# Fitting a minibinder to a Longimicrobium protein

The surface this binder covers is mostly helical, with a patch of proline, phenylalanine and leucine side chains flanked by arginines and acidic residues. It belongs to a putative nucleic acid-binding protein from Longimicrobium, and the sequence here may be just one domain of it. The 71-residue minibinder meets it mainly through helices 1 and 3.

Target sequence: MSNYVIDTQLYVRAIRNRAEYEKLRAFTSAFSPSVYLCSVVAQELLAGSRPEEKRELMRTYIEPFEDLGRTVVPTHWEWRKAGTVLNGLRARGYTITAAFTNDVLIACTANQIGAEVIHDNFRDYHAIQQLVRFRHRTGYPTRDAEAAAPTAG

Starting binder: DLFDRIRARARRIRADADASFDKRLERIAEWVADVEAEVGDGGDDKALGFLQLLADFMTADIEQERRRRRR

Modelled complex:
């Protein structure tokens, strides 16, 4: 079974929209043992939170992962790789923003644990994928799609 | 508060390392059922999400430990 890292924007949507929360909840209900919180995602969530969201954010979206050792953090090697990727993106004419920099770090850090990045920003993650091997997808996988995946034997 | 009680019971279940794997899994199931009964239909669905994540992580840790000991 794959490991997964959920991109920041999907958590933000879940905090602010009931239908998006239900999608996140259905996914974690089926896949949670394989879901990790990337520390880059955590810092974006905290930095972007509204005052009224802070308690829910900590209790629902950060503390469970911290409490049970389900966080992943960039090491020096992920930071170094991110620098190389950002240089390559700039050379290809992309404008490097803080948000794009964080996406690169998320991709490199997810790769540390073989995780697929779940997002709703195909353009940016596809661009990053041209410069570093990692897996990403738009939207949450379902149990039926994963059960249908081919096996080697 | 409910979140604090959920965490406290999670800690108590995790602290009893002498219990068998099956007993610990049973305690997790009882804990989940107790919280779901307390919250009820239309209750605090964020607390239920918190519960489910903790329970799933704890179950996965127990199953991983069980696999290691079979070697």
């Amino acid at each position: 079974m794959s490991n997964y890292v959920i991109d920041t924007q999907l958590y933000v949507r879940a905090i602010r929209n009931r239908a998006e929360y239900e999608k996140l909840r259905a996914f974690t209900s089926a896949f949670s043992p394989s879901v990790y919180l990337c520390s880059v995602v955590a810092q974006e969530l905290l930095a972007g939170s509204r005052p009224e969201e802070k308690r829910e954010l900590m209790r629902t979206y950060i503390e469970p992962f911290e409490d049970l050792g389900r966080t992943v953090v960039p090491t020096h090697w992920e930071w170094r790789k991110a620098g190389t990727v950002l240089n390559g993106l700039r050379a290809r004419g992309y404008t490097i923003t803080a948000a794009f920099t964080n996406d690169v770090l998320i991709a490199c850090t997810a790769n540390q644990i073989g995780a697929e990045v779940i997002h709703d920003n195909f353009r940016d993650y596809h661009a990053i994928q041209q410069l570093v091997r990692f897996r990403h997808r738009t939207g949450y996988p379902t149990r039926d799609a994963e059960a249908a995946a081919p096996t080697a034997g | 508060d409910l979140f604090d009680r959920i965490r406290a019971r999670a800690r108590r279940i995790r602290a009893d390392a002498d219990a068998s794997f099956d007993k610990r899994l049973e305690r997790i199931a009882e804990w989940v059922a107790d919280v779901e009964a307390e919250v009820g239909d239309g209750g605090d669905d964020k607390a239920l999400g918190f519960l489910q994540l903790l329970a799933d992580f704890m179950t996965a840790d127990i199953e991983q430990e069980r696999r290691r000991r079979r070697r």

All structures and outcomes here come from computation, not from experiment. Substitutions are always in the binder, and each mutant is built on and compared with the template, meaning the best design so far.

## 1. Asp4Glu

Asp4, in helix 1, forms a salt bridge with target Arg59. Compared with the template, Asp4Glu is predicted to preserve affinity. The longer glutamate only grazes Arg59, which suggests that this particular bridge contributes little. With nothing gained, Asp4 stays.

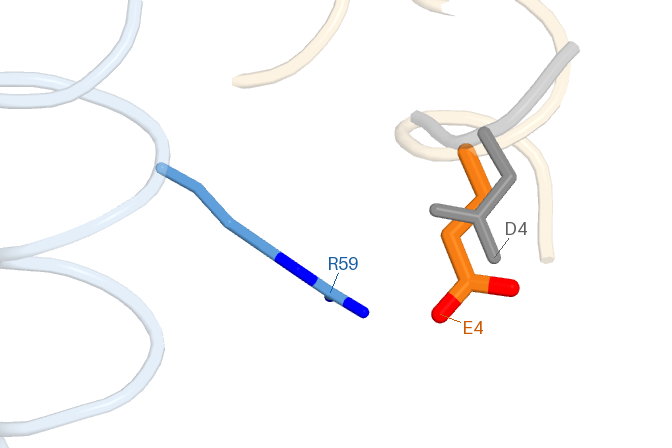
Asp4Glu beside target Arg59, with the old side chain in gray, the new one in orange and the target in blue. Throughout, dashed lines are the polar contacts of just the one model drawn; a bond that most other predictions lack is treated as absent in the text.

## 2. Leu48Met and Asp56Ser

In helix 3, Leu48 brushes target Arg25, while Asp56 rests against target Ser32 and hydrogen-bonds to it. For this pair, the prediction is looser binding, so neither is kept. Met48 is as peripheral as the leucine, and Ser56 retains the hydrogen bond but loses the packing. The smaller side chain may fill that space less well, though either substitution could be responsible.

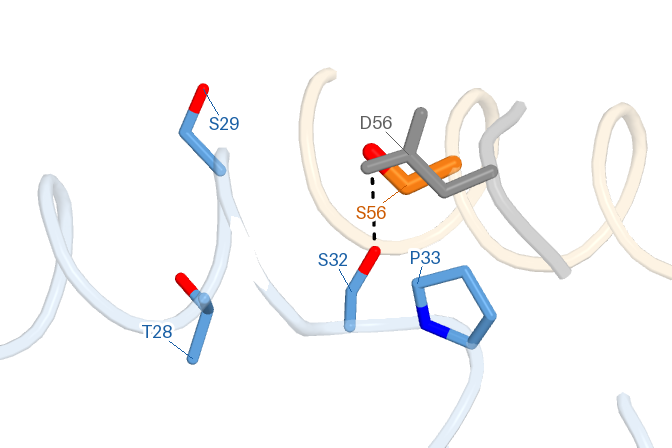
Asp56Ser with target Thr28, Ser29, Ser32 and Pro33.

## 3. Arg14Tyr, Lys46Tyr and Leu48Glu

Arg14 in helix 1 lies against target Leu68. In helix 3, Lys46 contacts target Tyr21 and pairs with target Glu56, and Leu48 skims target Arg25. When all three are replaced, predicted affinity falls sharply, and the template stands. The mutant cannot be placed reliably on the target, so there are no new contacts to read. Losing the charge that pairs with Glu56 is one plausible cost.

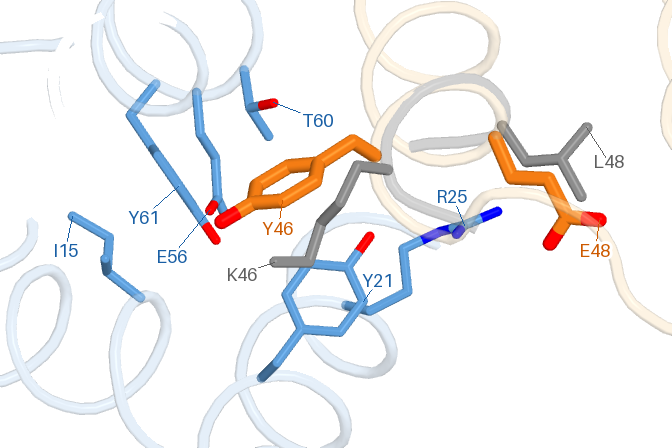
Lys46Tyr and Leu48Glu, laid onto the template's pose, with target Ile15, Tyr21, Arg25, Glu56, Thr60 and Tyr61.

## 4. Arg14Ser and Leu53Gln

Arg14 covers target Leu68, and Leu53 in helix 3 sits against target Pro64 and Phe65. The binder with Arg14Ser and Leu53Gln is expected to bind far less avidly than the template, and is dropped. No dependable binding geometry emerges. A polar amide probably suits that greasy patch poorly, but shortening Arg14 may also contribute.

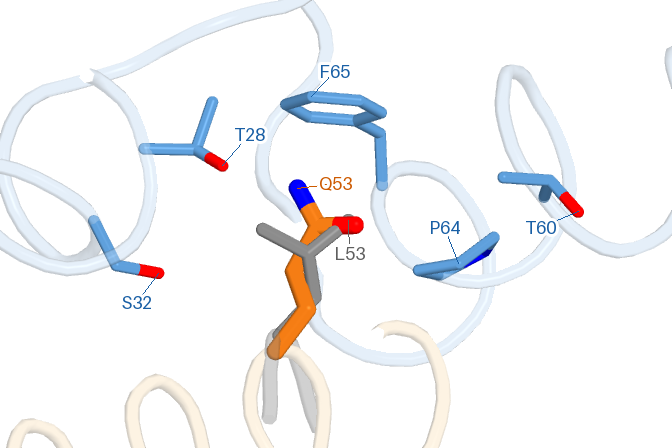
Leu53Gln with target Thr28, Ser32, Thr60, Pro64 and Phe65.

## 5. Asp1Glu and Phe57Met

The N-terminal Asp1 bridges target Arg55 and Arg59. Phe57, in helix 3, nestles among target Ser32, Pro33, Pro64, Phe65, Leu68 and Arg70. Together these substitutions are predicted to reduce affinity greatly, and the template is unchanged. The bound arrangement is uncertain, but a flexible methionine may be a poor replacement for a broad ring with so many neighbors. Its effect cannot be separated from that of Asp1Glu.

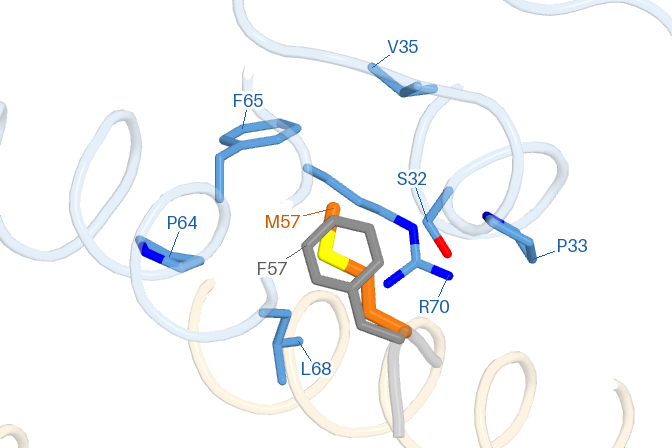
Phe57Met with target Ser32, Pro33, Val35, Pro64, Phe65, Leu68 and Arg70.

## 6. Asp45Tyr, Leu54Tyr and Met58Ile

All three positions are in helix 3. Asp45 has a salt bridge with target Arg18 and a backbone hydrogen bond to target Tyr21, but lies near the like charge of target Glu22. Leu54 touches target Pro64 and Leu68, and Met58 also touches Leu68. For this trio, the prediction is tighter binding, and the mutant becomes the template.

Tyr45 lies against Arg18 and Tyr21, with no charge to repel Glu22. Tyr54 keeps the leucine's partners and adds packing and a hydrogen bond with target Asp67, while Ile58 hardly reaches Leu68. Elsewhere, binder Arg14 and Lys46 gain hydrogen bonds, binder Asp56 loses its bond to target Ser32, and binder Phe57 loses contact with target Pro64 and Phe65. The tyrosines plausibly help by covering more surface, though this mutant isolates neither.

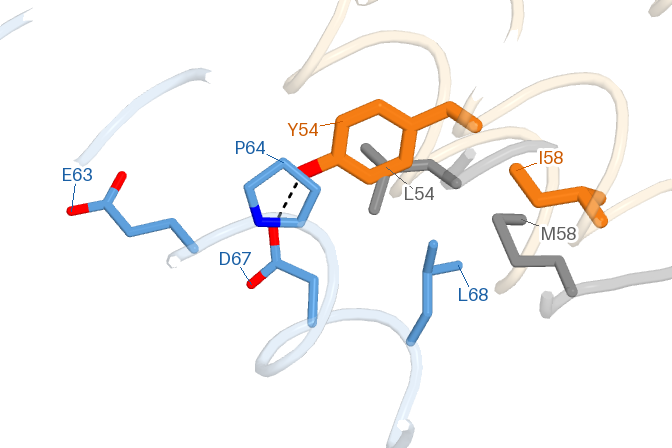
Leu54Tyr and Met58Ile with target Glu63, Pro64, Asp67 and Leu68.

## 7. Phe57Leu

In the new template, Phe57 touches target Ser32, Pro33, Leu68 and Arg70. With Phe57Leu alone, computed affinity drops steeply, so phenylalanine stays. Leucine reaches target Pro64 but gives up Pro33, and binder Lys46, Phe50 and Asp56 each lose a contact. Hydrophobicity alone seems insufficient here: the site probably needs the size and flat shape of the ring.

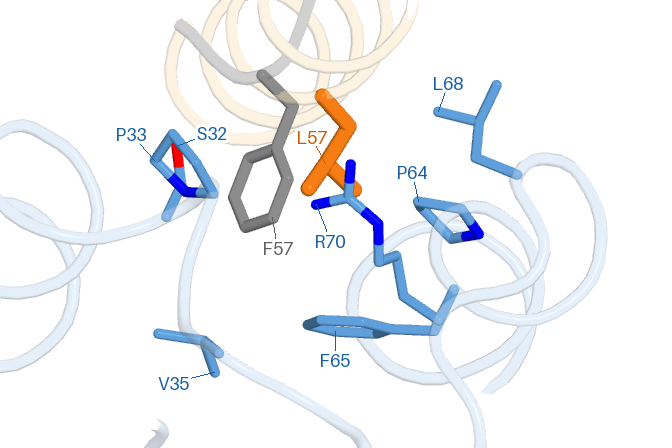
Phe57Leu with target Ser32, Pro33, Val35, Pro64, Phe65, Leu68 and Arg70.

## 8. Arg7Glu and Leu48Phe

Arg7, in helix 1, forms salt bridges with target Glu63 and Asp67, whereas Leu48 only grazes target Arg25. This mutant is expected to bind much less avidly than the template, and is set aside. Glu7 puts a negative charge beside both target acids, and Phe48 finds no lasting contact. Turning attraction into repulsion is the likeliest explanation, although the charge reversal is not tested alone.

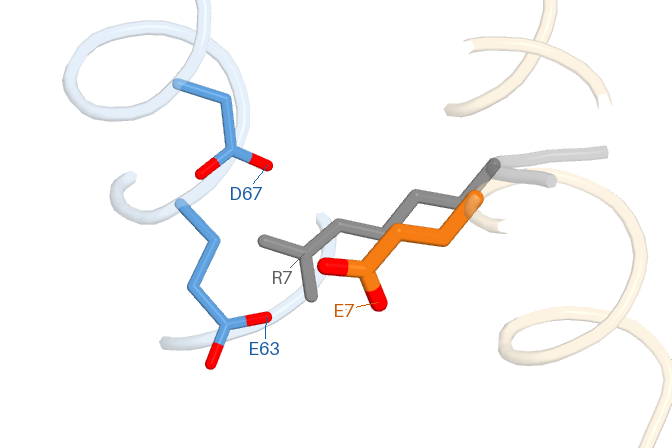
Arg7Glu with target Glu63 and Asp67.

## 9. Arg11Lys and Phe57Leu

In this template, Arg11 of helix 1 pairs with target Asp67, and Phe57 still sits among target Ser32, Pro33, Leu68 and Arg70. The two substitutions are predicted to reduce affinity greatly and are not kept. Lys11 scarcely reaches Asp67, and Leu57 again loses Pro33. Phe57Leu carries a large penalty by itself, so this says little about the lysine.

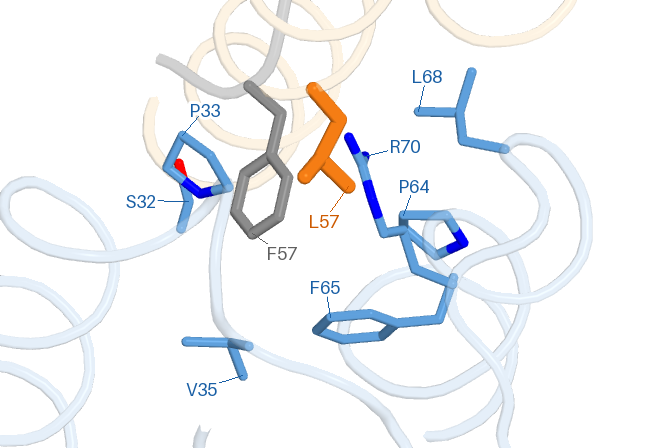
Phe57Leu among target Ser32, Pro33, Val35, Pro64, Phe65, Leu68 and Arg70.

## 10. Phe50Tyr and Ala60Ile

In helix 3, Phe50 lies against target Arg59, Thr60 and Pro64, with a backbone hydrogen bond to target Tyr21. Binder Ala60 touches target Pro33. Here the prediction is much looser binding, and the template stands. Both new side chains keep the same packing partners, but binder Phe57 loses Pro33 and binder Asp56 stops packing against target Ser29. The branched isoleucine may prop the helix away from the target, though the added hydroxyl on Tyr50 could also matter.

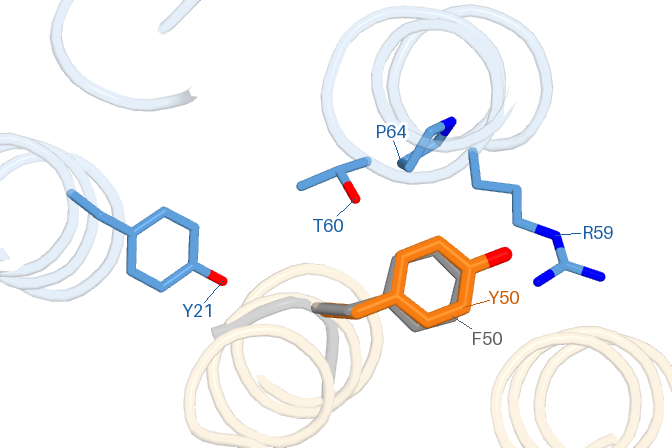
Phe50Tyr with target Tyr21, Arg59, Thr60 and Pro64.

## 11. Phe3Ser, Asp4Glu and Lys46Gly

Phe3 and Asp4 in helix 1 both engage target Arg59. Lys46 hydrogen-bonds to the backbone of target Ile15, contacts target Tyr21 and pairs with target Glu56. With these substitutions, predicted affinity plunges, and none is carried forward. No trustworthy complex is obtained. Since Asp4Glu looked neutral on the starting binder, suspicion falls on the lost ring and the lost lysine, and glycine may also destabilize helix 3.

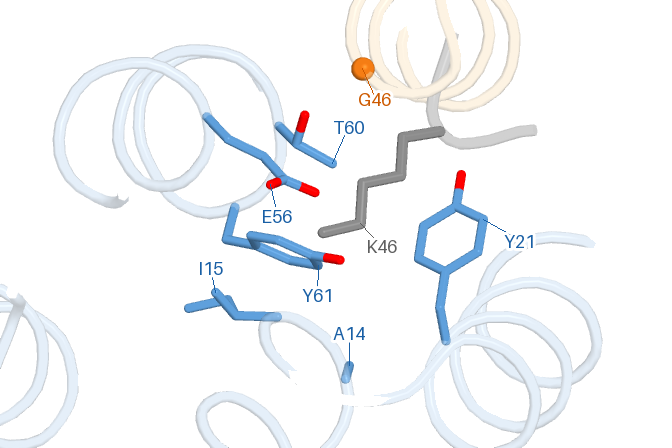
Lys46Gly with target Ala14, Ile15, Tyr21, Glu56, Thr60 and Tyr61.

## 12. Phe3His and Tyr54Phe

Phe3 leans on target Arg59. Tyr54 covers target Pro64, Asp67 and Leu68, and hydrogen-bonds to Asp67. The double mutant is expected to bind far less avidly than the template, which is retained. His3 still touches Arg59 and Phe54 keeps its packing partners, but the bond to Asp67 goes with the hydroxyl. That bond may be valuable, although the smaller, more polar histidine could share the blame.

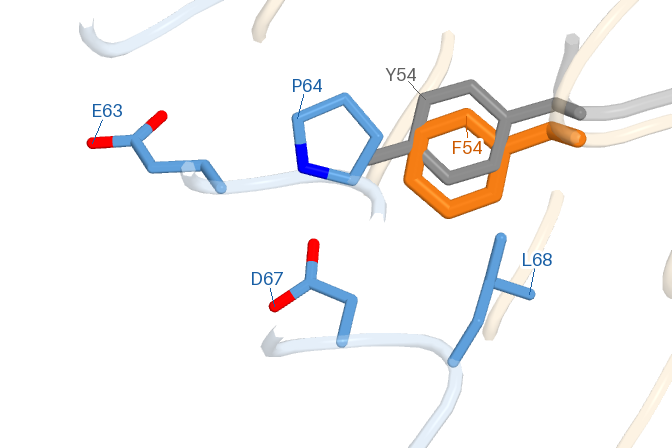
Tyr54Phe with target Glu63, Pro64, Asp67 and Leu68.

## 13. Asp1Glu and Phe3Arg

Asp1 pairs with target Arg55 and Arg59, and Phe3 rests on that same Arg59. Relative to the template, Asp1Glu with Phe3Arg is predicted to weaken binding greatly, so both are discarded. Glu1 holds neither salt bridge, and Arg3 contacts target Thr60 instead of Arg59. A positive side chain probably fits badly beside the target's arginines, and the lost bridges may add to the cost.

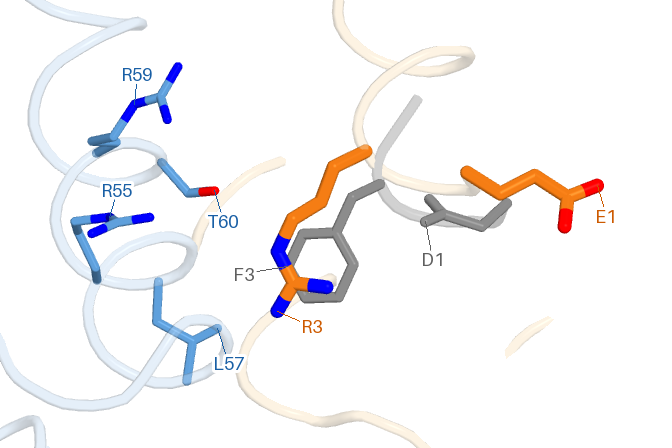
Phe3Arg and Asp1Glu with target Arg55, Leu57, Arg59 and Thr60.

## 14. Phe3Tyr and Ser20Pro

Phe3 contacts target Arg59, while Ser20 sits in a binder loop with no persistent target contact. For this pair, the computed result is tighter binding, and both enter the template. Tyr3 spans target Arg59 and Thr60, although binder Asp4 loses its bridge to Arg59. Pro20 stays off the interface. The gain could reflect the tyrosine's longer reach, a stiffer loop, or both.

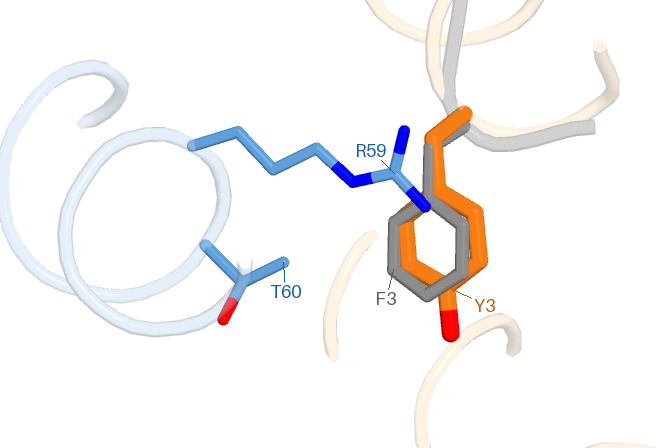
Phe3Tyr with target Arg59 and Thr60.

## 15. Tyr45Ser

Tyr45 lies against target Arg18 and Tyr21. When it alone becomes serine, modelled affinity falls a long way, so tyrosine stays. Ser45 hydrogen-bonds to Arg18, but the ring's packing is gone, and neighboring binder Lys46 loses its hydrogen bonds to target Ile15 and Tyr21. Contacts gained elsewhere do not compensate. The ring appears to supply useful surface and may also steady the lysine.

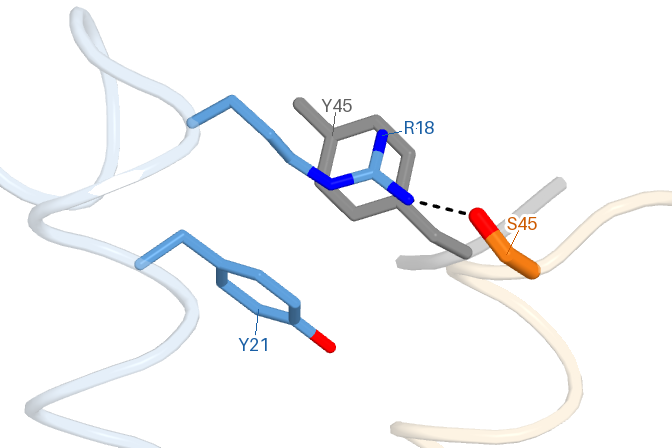
Tyr45Ser with target Arg18 and Tyr21.

## 16. Phe50Thr

Phe50 now rests on target Thr60 and Pro64. The binder with Phe50Thr is expected to bind more avidly than the template, and replaces it. Thr50 hydrogen-bonds to target Thr60, binder Gln52 gains hydrogen bonds to target Arg25 and Thr28, and binder Asp4 recovers its salt bridge. A few contacts disappear, including that of binder Tyr3 with Thr60. A compact polar side chain may let helix 3 settle into a better hydrogen-bonding position.

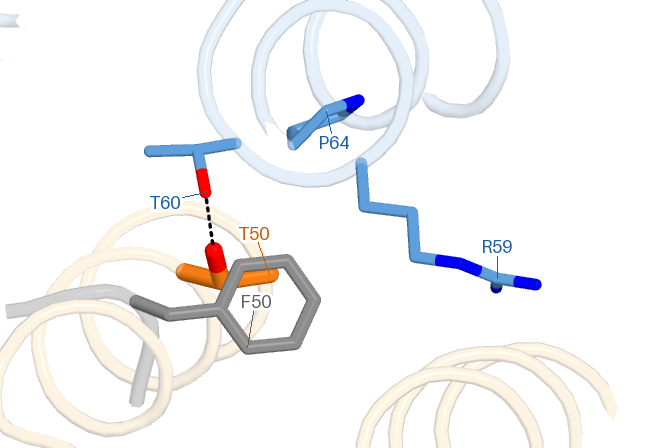
Phe50Thr with target Arg59, Thr60 and Pro64.

## 17. Arg11Lys and Ile62Val

Neither Arg11 in helix 1 nor Ile62 in helix 3 touches the target consistently in this template. Arg11Lys with Ile62Val is predicted to leave affinity about the same, and the template is kept. The new residues also lack stable contacts, and binder Gln52 loses its bond to target Thr28. Conservative changes at these peripheral sites seem to be tolerated.

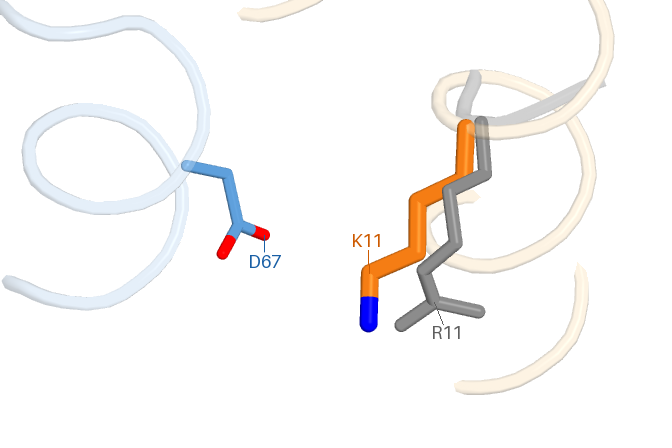
Arg11Lys with target Asp67.

## 18. Leu48Ile and Gly49Glu

In helix 3, Leu48 brushes target Arg25, and Gly49 lightly touches target Tyr21 and Arg25. With both replaced, predicted affinity slips, and the mutant is not kept. Ile48 makes no lasting contact, while Glu49 packs against both target residues, hydrogen-bonding to Tyr21 and pairing with Arg25. However, binder Lys46, Thr50 and Gln52 lose hydrogen bonds to target Ile15, Thr60 and Arg25, respectively. Filling the space over the glycine may disturb more than it adds.

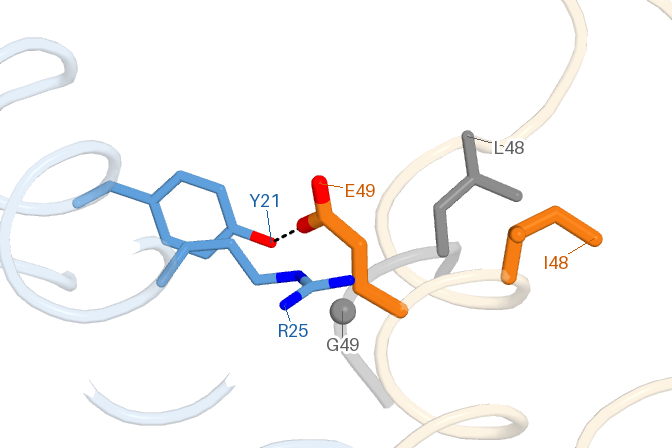
Gly49Glu and Leu48Ile with target Tyr21 and Arg25.

## The resulting design

The best design overall is mutant 16, which carries Phe3Tyr, Ser20Pro, Asp45Tyr, Phe50Thr, Leu54Tyr and Met58Ile. It is predicted to bind far better than the starting binder, and its interface is modelled with confidence.

Final binder: DLYDRIRARARRIRADADAPFDKRLERIAEWVADVEAEVGDGGDYKALGTLQLYADFITADIEQERRRRRR

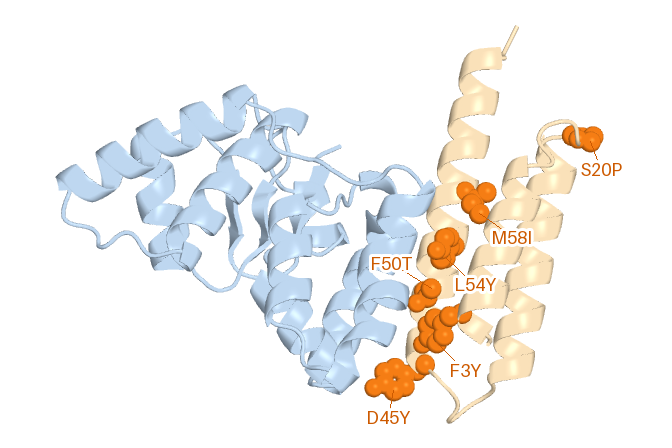
The whole final complex, with the target in pale blue, the binder in pale orange and the side chains that differ from the start as orange spheres.

## What this target wants from a binder

The predictions favor aromatic rings at particular sites on helix 3. The clearest cases, each tested by a single substitution, are Phe57 between target Pro33 and Leu68, and Tyr45 against target Arg18 and Tyr21. With less direct support, they favor a nonpolar Leu53 over target Pro64 and Phe65, and Tyr54 with its hydroxyl reaching target Asp67. At binder position 50, a small threonine that bonds to target Thr60 is preferred to phenylalanine.

Around this core, the favored designs complement the target's charges. Binder Asp1 faces target Arg55 and Arg59, binder Arg7 faces target Glu63 and Asp67, and binder Lys46 faces target Glu56. Binder Asp61, never varied, pairs with target Arg70. Binder position 3 seems best served by tyrosine or phenylalanine lying against Arg59.

The predictions argue against shrinking binder residues 45 or 57. More tentatively, because those substitutions came with others, they disfavor reversing the charge at 7, removing the lysine at 46, making 53 polar, or enlarging Gly49 and Ala60. Judge each new contact together with whatever it displaces elsewhere in the interface.